# Nanobody replacements at the interface with a Bacteroidota cupin protein

The target was a cupin domain-containing protein from Bacteroidota.

Target sequence: MNALLKTPPEEQGSPLIFNMEPSALAGVPFHTNTANIVRYFSKQFPLHLAVHEVSPVLYPPADYTAPHLHDDCDEINIIISSDELVYKIVLGEEEFTVTNNACIWIPAGLLHSANVLSGAGFFVAVRLEKGRS

Starting nanobody, numbered sequentially along the chain: QVQLVESGGGLVQAGGSLRLSCAASGFTLSDHLAWWYRQAPGKEREWVAAIDSGSGTAWYADSVKGRFTISRDNAKNTVYLQMNSLKPEDTAVYYCNVAIKRSRFDEEQYWGQGTQVTVSA

Co-folded model of the target and the binder:
């Protein structure tokens, strides 16, 4: 048996259910830590999907996400809150103030960054593999 | 073995200039995005400038636009930060950074040791 061909742990009684592990933002390229955000991620999940749990932000922290791009995937950012969550979003050379509930489509190769300004809720980043032709 | 080594920091008076260098070994620098970050005492690390792979579009934080220039010398496998019109608020340790993609889900970051820039009034 090839030991490298393991199923994911069945943490919740099914191989279709995945735990997402909390981690600090500084472990992610282009990111530094900020006190109000915990990132949840699973390397076993079949999509690159990260969830930021945002604890209440009263004043904008220093930008913890540097401008970057991905040549091999599109990215979707989602900003969700039951109250208010406000982000500074850079797309190319333009900057936007984006309030929940919002979904942002970032094509492959487009410079982008996302940095919280205020509020609480969830920020989700999903990478979608660029189609092959 | 991947390494990044910064140099060129020092003490300079306000209005002066410095050029920082980040020499890379163990990989081809021009294949990757590269960043300069800085960290002042008691503050969070912040990005300063970025250069894309290849012949490289550059981006700058608002606080340094028009004063700082990032560039790359592919023959020397080195990225530079030319800092002009320096201000006391530019005082910080400056780091270069690259991310190297190891798999679809893993990118590994590399940082230099940092170089101190001190701008006196």
């Amino acid at each position: 048996m090839n030991a490298l061909l393991k199923t994911p742990p069945e943490e919740q009684g099914s191989p279709l259910i995945f735990n997402m592990e909390p981690s600090a933002l500084a472990g992610v390229p282009f990111h530094t830590n900020t006190a109000n955000i915990v990132r949840y991620f699973s390397k076993q999940f079949p999509l690159h999907l990260a969830v930021h749990e945002v604890s209440p932000v009263l004043y904008p922290p220093a930008d913890y996400t540097a401008p970057h791009l991905h040549d091999d995937c599109d990215e979707i950012n989602i900003i969700i809150s039951s109250d208010e969550l406000v982000y500074k979003i850079v797309l190319g050379e333009e900057e936007f103030t984006v309030t929940n509930n919002a979904c942002i489509w970032i094509p492959a190769g487009l410079l982008h960054s996302a940095n919280v300004l205020s509020g609480a809720g969830f920020f989700v980043a999903v990478r979608l593999e660029k189609g092959r032709s | 073995q991947v390494q990044l080594v910064e140099s060129g920091g020092g003490l300079v008076q306000a209005g002066g200039s410095l050029r920082l260098s980040c020499a890379a070994s163990g990989f081809t620098l021009s294949d990757h995005l590269a960043w300069w970050y800085r960290q002042a005492p008691g503050k969070e690390r912040e990005w300063v400038a970025a250069i894309d792979s290849g012949s490289g579009t550059a981006w700058y934080a608002d606080s340094v636009k028009g004063r700082f220039t990032i560039s790359r010398d592919n023959a020397k496998n080195t990225v530079y930060l030319q800092m002009n019109s320096l201000k006391p608020e530019d005082t910080a340790v400056y780091y270069c950074n690259v991310a190297i993609k190891r798999s679809r889900f893993d990118e590994e970051q590399y940082w230099g040791q940092g170089t101190q820039v001190t701008v006196s009034a």

All structures and binding outcomes described here were predicted by computation, and none was measured in an assay.

1. Phe105→Tyr, in the binder's CDR3, was expected to leave affinity about unchanged. Phenylalanine had rested against target Pro46, Leu47 and His48, whereas tyrosine lay against Phe45 and Pro46. The added hydroxyl found no hydrogen-bond partner on the target, and the starting design remained the running best.

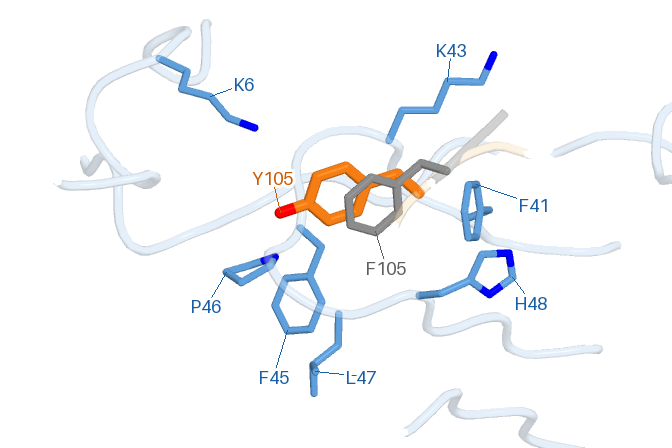
Phe105→Tyr, with the old side chain in gray, the new one in orange and target residues, including Phe45, Pro46, Leu47 and His48, in blue. Here and below, any dashes link polar atoms that lie close in one sampled model; the text counts only contacts that most of the models share.

2. Asp106→Tyr, also in CDR3, was predicted to reduce affinity and was not kept. The aspartate had formed a salt bridge with target Lys43, which a neutral ring cannot do. That loss was a plausible cause, although the mutant could not be placed reliably on the target.

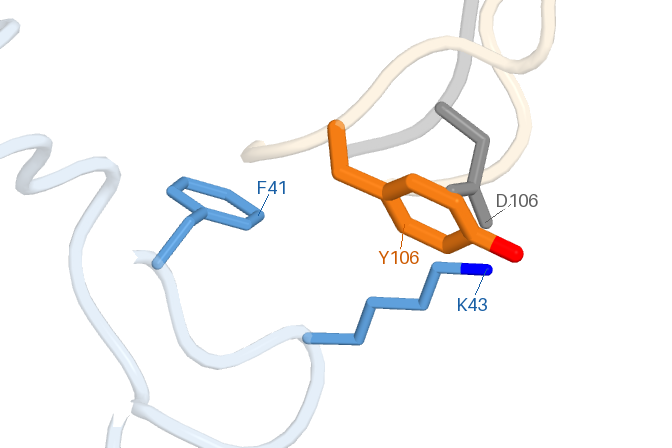
Asp106→Tyr beside target Phe41 and Lys43.

3. Together, the CDR3 replacements Ala99→Trp and Arg104→Tyr were expected to reduce affinity greatly. Ala99 had contacted target Pro29, and Arg104 had paired with target Glu129. The mutant had no dependable bound model and was discarded. Crowding by tryptophan and loss of the charge pair were both possible causes, which this mutant could not separate.

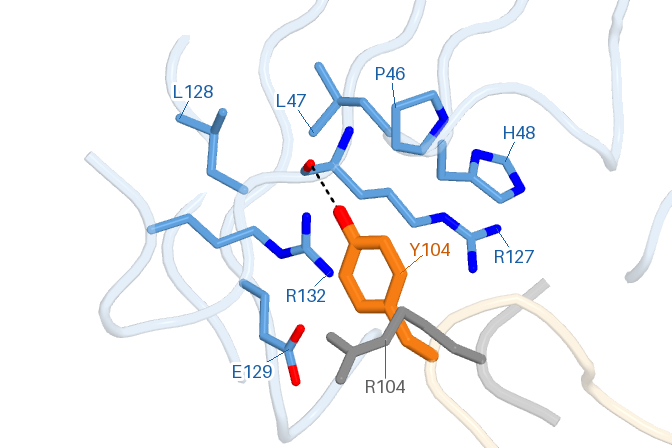
Arg104→Tyr among target residues including Pro46, His48, Glu129 and Arg132.

4. Leu33→Gln, in CDR1, was expected to enhance affinity. Leucine had only packed against target Leu69. Glutamine kept that contact, reached target His68 and hydrogen-bonded to the Leu69 backbone, suggesting that this loop suited a side chain able to engage its polar groups. The mutant became the running best.

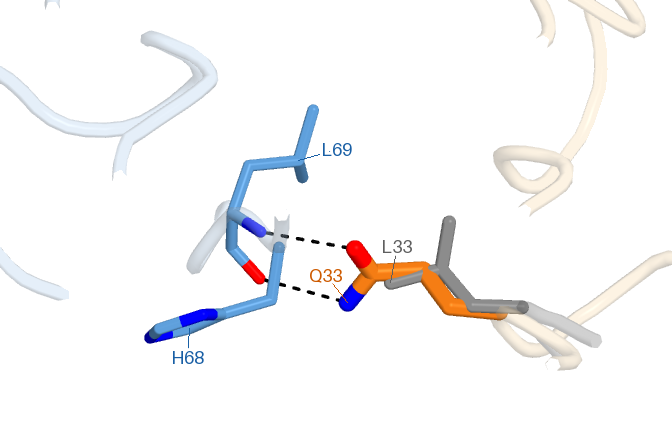
Leu33→Gln beside target His68 and Leu69.

5. A reduction in affinity was predicted for Glu107→Tyr in CDR3. Both side chains touched target Pro29, but tyrosine gave up the salt bridge to target Arg127. Binder Lys101 no longer sat near the like charge of that arginine, yet this relief apparently did not compensate. Glu107 was retained.

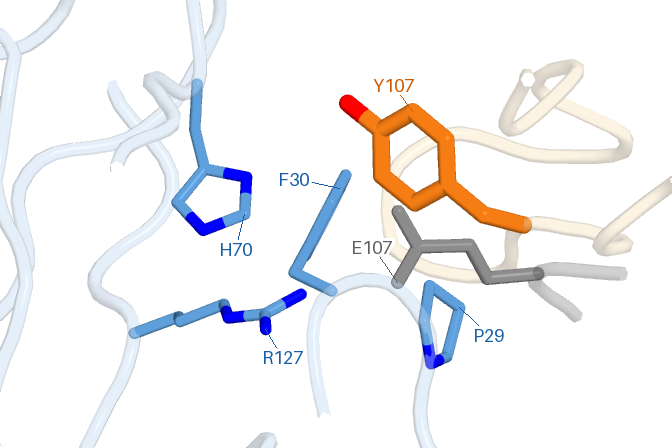
Glu107→Tyr with target Pro29, Phe30, His70 and Arg127.

6. Ser53→Arg, in CDR2, made little difference to expected affinity. Serine had only grazed target Asp71, while arginine formed a salt bridge with it. The cost of desolvating and ordering a long charged side chain may have offset the new pairing, and the replacement was not adopted.

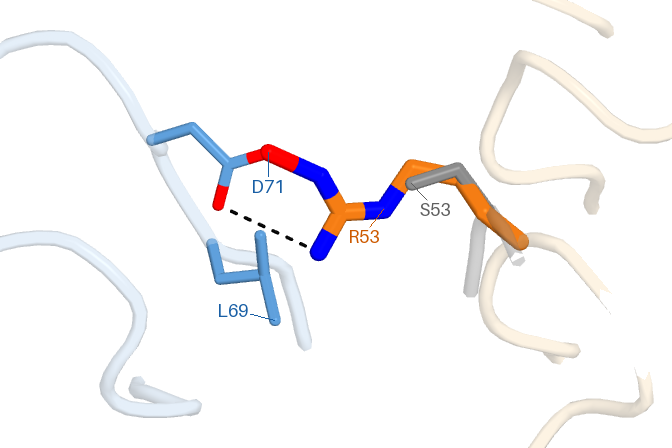
Ser53→Arg near target Leu69 and Asp71.

7. Gln33→Trp was predicted to reduce affinity sharply. Glutamine had fitted against target His68 and Leu69 and bonded to the latter's backbone, whereas the mutant yielded no trustworthy binding arrangement. The indole was perhaps too bulky for this CDR1 site, so the running best stood.

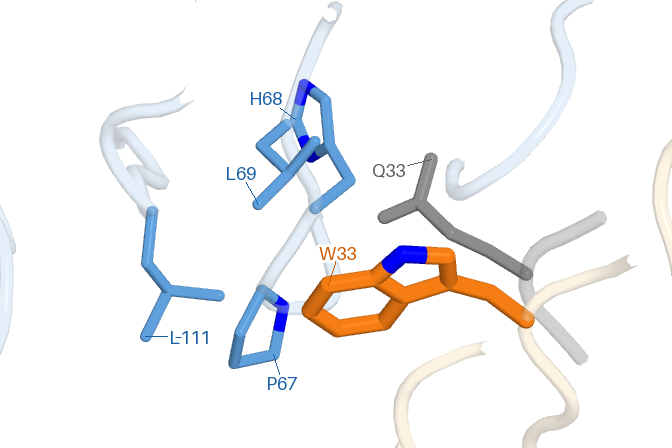
Gln33→Trp with target Pro67, His68, Leu69 and Leu111.

8. Combining Glu107→Tyr with Gln109→Phe in CDR3 was expected to reduce affinity greatly. Both original residues had touched target Pro29, with Glu107 also bridging to target Arg127 and Gln109 bonding to the backbone of target Ala26. The aromatic pair presumably forfeited those polar links, but its placement was uncertain and Phe109 was never tried alone. Neither replacement was kept.

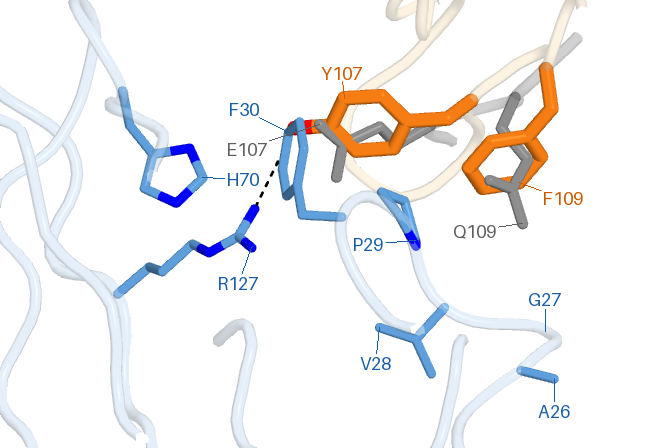
Glu107→Tyr and Gln109→Phe near target Ala26, Pro29, Phe30 and Arg127.

9. Trp35→Tyr in CDR1, made with Thr57→Arg in CDR2, was expected to enhance affinity. The smaller ring still lay against target Phe30 and His68, but its hydrogen bond went to the backbone of target Leu69 instead of Pro67. Neither residue at position 57 touched the target consistently.

The nanobody also shifted. Its Tyr37 moved from target Thr32 to Ala66, its Trp47 exchanged target Ala66 for Leu111, its Asp52 reached target Leu69, and its Ala99 left target Pro29. This reseating may have explained the gain, though neither replacement could be credited alone. Both entered the running best.

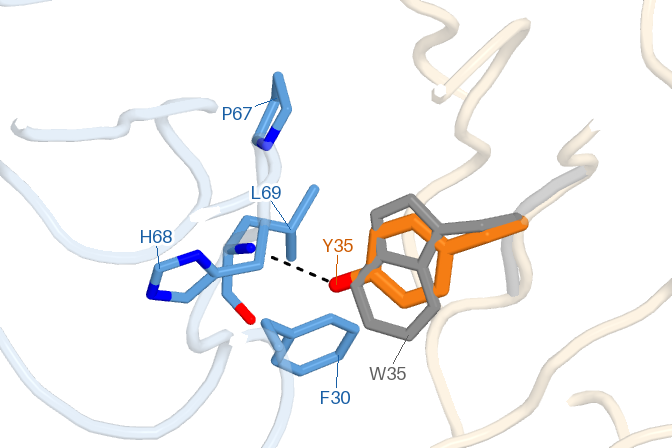
Trp35→Tyr with target Phe30, Pro67, His68 and Leu69, the old binder superimposed on the new pose.

10. Expected affinity held roughly steady with Gln33→His. Histidine kept the packing against target Leu69 but hydrogen-bonded to target Asp71 instead of the Leu69 backbone. Binder Asp52, Ser53 and Lys101 lost contacts with the same loop. One polar arrangement seemed to substitute for another, and Gln33 stayed.

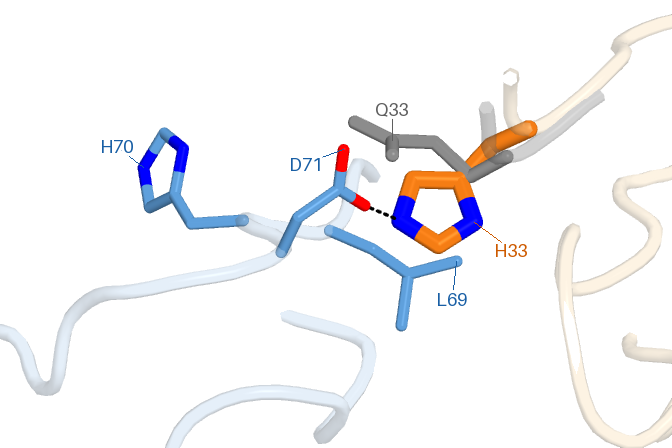
Gln33→His beside target Leu69, His70 and Asp71.

11. A large reduction in affinity was predicted for Trp59→Glu in CDR2. The indole had covered a mostly nonpolar patch formed by target Leu69, Gly92, Leu110 and Leu111. No reliable pose emerged for the mutant, but a smaller, charged side chain was probably a poor match for that surface. It was set aside.

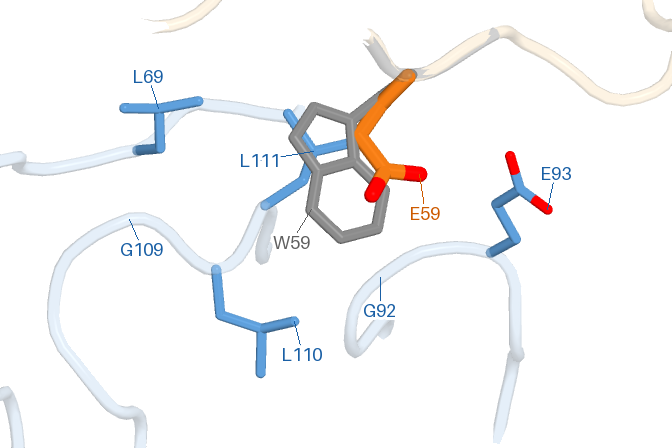
Trp59→Glu, overlaid on the earlier design's pose, near target Leu69, Gly92, Leu110 and Leu111.

12. The CDR3 pair Ala99→Val and Glu107→His was expected to reduce affinity and was dropped. Valine added target Pro29 to alanine's contact with Phe30, but histidine only brushed target Pro29 and Arg127, without the salt bridge. Binder Gln109 lost its packing and backbone hydrogen bond at target Phe30. These losses apparently outweighed both the added packing and the separation of binder Lys101 from target Arg127, although each replacement's share was unresolved.

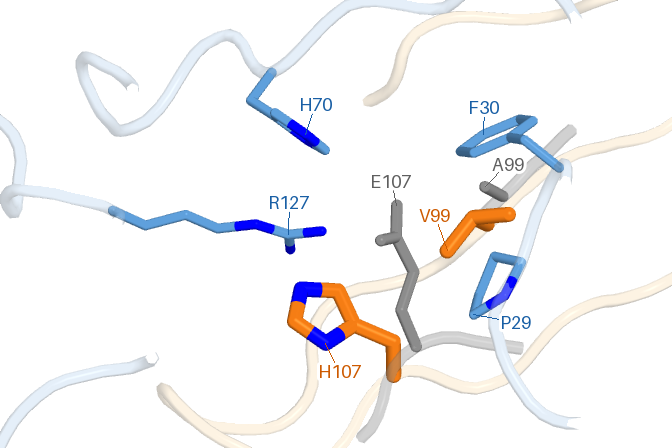
Ala99→Val and Glu107→His with target Pro29, Phe30, His70 and Arg127.

13. Trp59→Asn was expected to reduce affinity severely. Of the target patch that tryptophan had spanned, asparagine reached only Leu111. Because a neutral side chain fared badly here, as glutamate had, lost nonpolar coverage was a likelier explanation than charge alone. The running best kept Trp59.

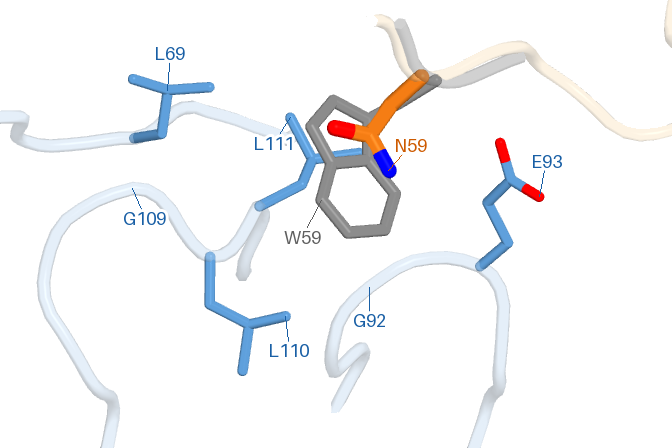
Trp59→Asn near target Leu69, Gly92, Leu110 and Leu111.

14. With Trp59→Asn and Arg104→Gln together, predicted affinity fell far below that of the running best. Asn59 again touched only target Leu111. Gln104 stayed against target Glu129 but lacked arginine's salt bridge there and its hydrogen bond to the target Pro46 backbone. Asn59 alone had sufficed for a large drop, so the effect of Gln104 remained unclear. Neither was carried forward.

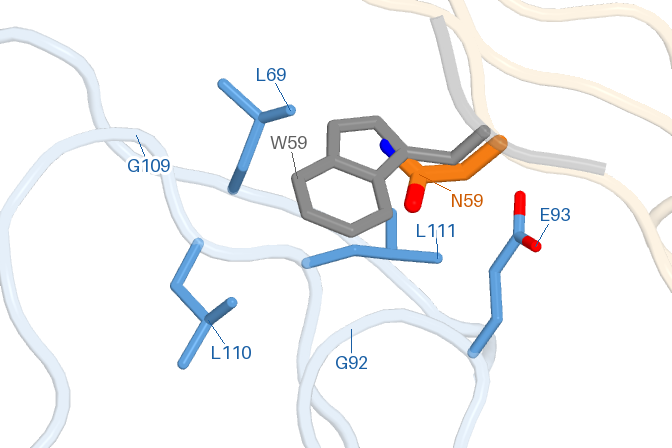
Trp59→Asn in the double mutant, with target Leu69, Gly92, Leu110 and Leu111.

15. On its own, Arg104→Tyr was expected to leave affinity essentially unaltered. Tyrosine gave up the salt bridge to target Glu129 but removed a positive charge near target Arg132. It packed against target Leu47, His48 and Glu129 and bonded to the backbone of His48 instead of Pro46. The trade appeared even, and Arg104 remained. This pointed to Trp99 as the likelier problem in mutant 3, although the background design differed.

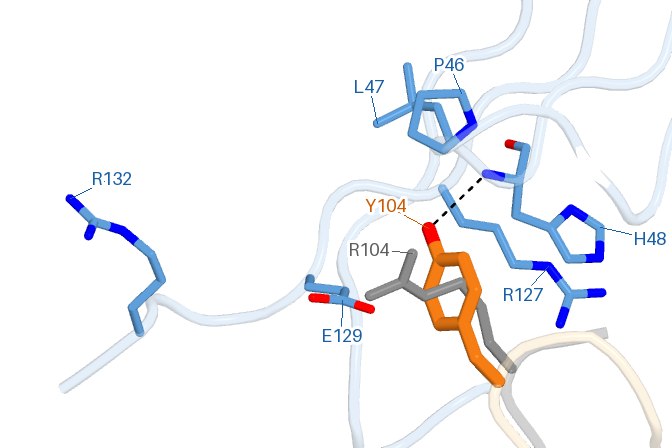
Arg104→Tyr near target Pro46, Leu47, His48, Glu129 and Arg132.

16. The reversion Gln33→Leu was predicted to reduce affinity. Leucine touched target His68 in place of Leu69 and could not make glutamine's hydrogen bond. The nanobody shifted, and its Tyr35 left target His68 and bonded to the backbone of Pro67 rather than Leu69. Target Ala66 now met binder Tyr35 and Trp47 instead of Tyr37. Gln33, which was retained, thus seemed to help position its neighbors.

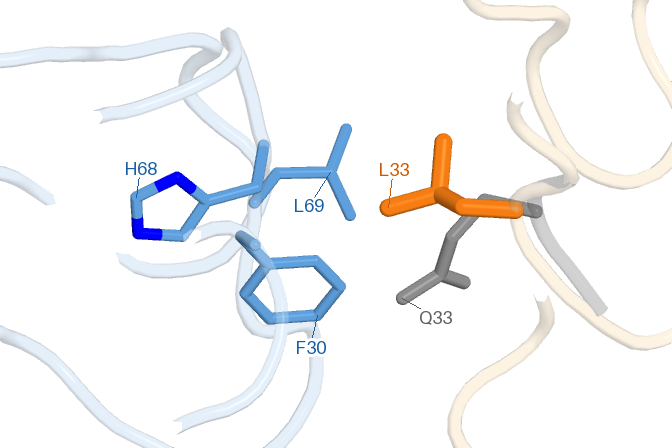
Gln33→Leu with target Phe30, His68 and Leu69, the old binder superimposed on the new pose.

17. Phe105→Asp, in CDR3, was expected to enhance affinity. Phenylalanine had contacted target Phe41, Lys43, Leu47 and His48, while aspartate kept the Phe41 contact and hydrogen-bonded to His48. A short, acidic acceptor may have suited the nearby histidine and lysine better than either aromatic ring tried. The mutant became the running best even though binder Glu107 lost its salt bridge to target Arg127, so that bridge may not fully explain the earlier results at position 107.

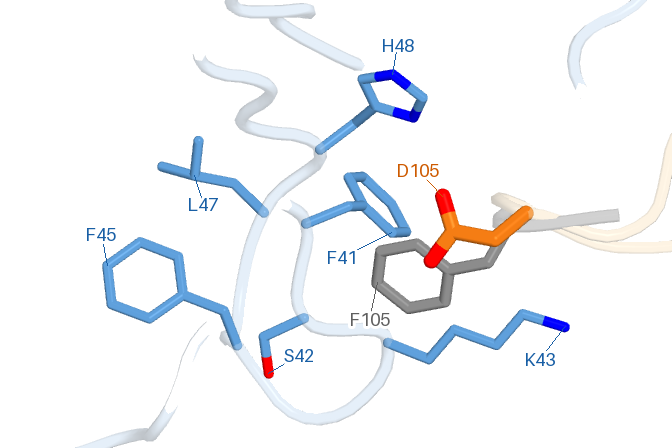
Phe105→Asp near target Phe41, Lys43, Leu47 and His48.

The best design overall carried Leu33→Gln, Trp35→Tyr, Thr57→Arg and Phe105→Asp. Together these were expected to enhance affinity greatly over the starting nanobody, and the interface was modelled with moderate confidence.

Final sequence: QVQLVESGGGLVQAGGSLRLSCAASGFTLSDHQAYWYRQAPGKEREWVAAIDSGSGRAWYADSVKGRFTISRDNAKNTVYLQMNSLKPEDTAVYYCNVAIKRSRDDEEQYWGQGTQVTVSA

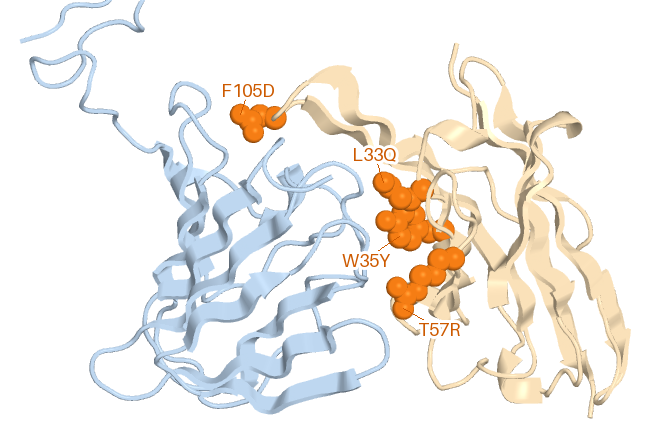
The whole final complex, with the target in pale blue, the binder in pale orange and side chains that differ from the start as orange spheres.

Against this target, the predictions favored hydrogen-bonding partners for the loop from His68 to Asp72. Binder position 33 suited glutamine or histidine, and in the final model Gln33 and Ser53 both bonded to target Asp71. Binder Tyr35, tested only alongside Arg57, bonded to the target Leu69 backbone. Beside this loop, the predictions favored a broad aromatic side chain, binder Trp59, over target Gly92, Leu110 and Leu111, with framework Trp47 packing nearby.

In CDR3, the predictions favored acidic residues at positions 105 to 107, although the final contacts did not fully explain the preference for Asp106 and Glu107. Position 104 accepted arginine or tyrosine, each of which reached target Glu129 and bonded to the target backbone. The changes to avoid, by these predictions, were smaller polar residues at 59, leucine or tryptophan at 33, and tyrosine at 106 or 107. Larger nonpolar residues at 99 and 109 appeared only in disfavored double mutants, so the case against them was less direct.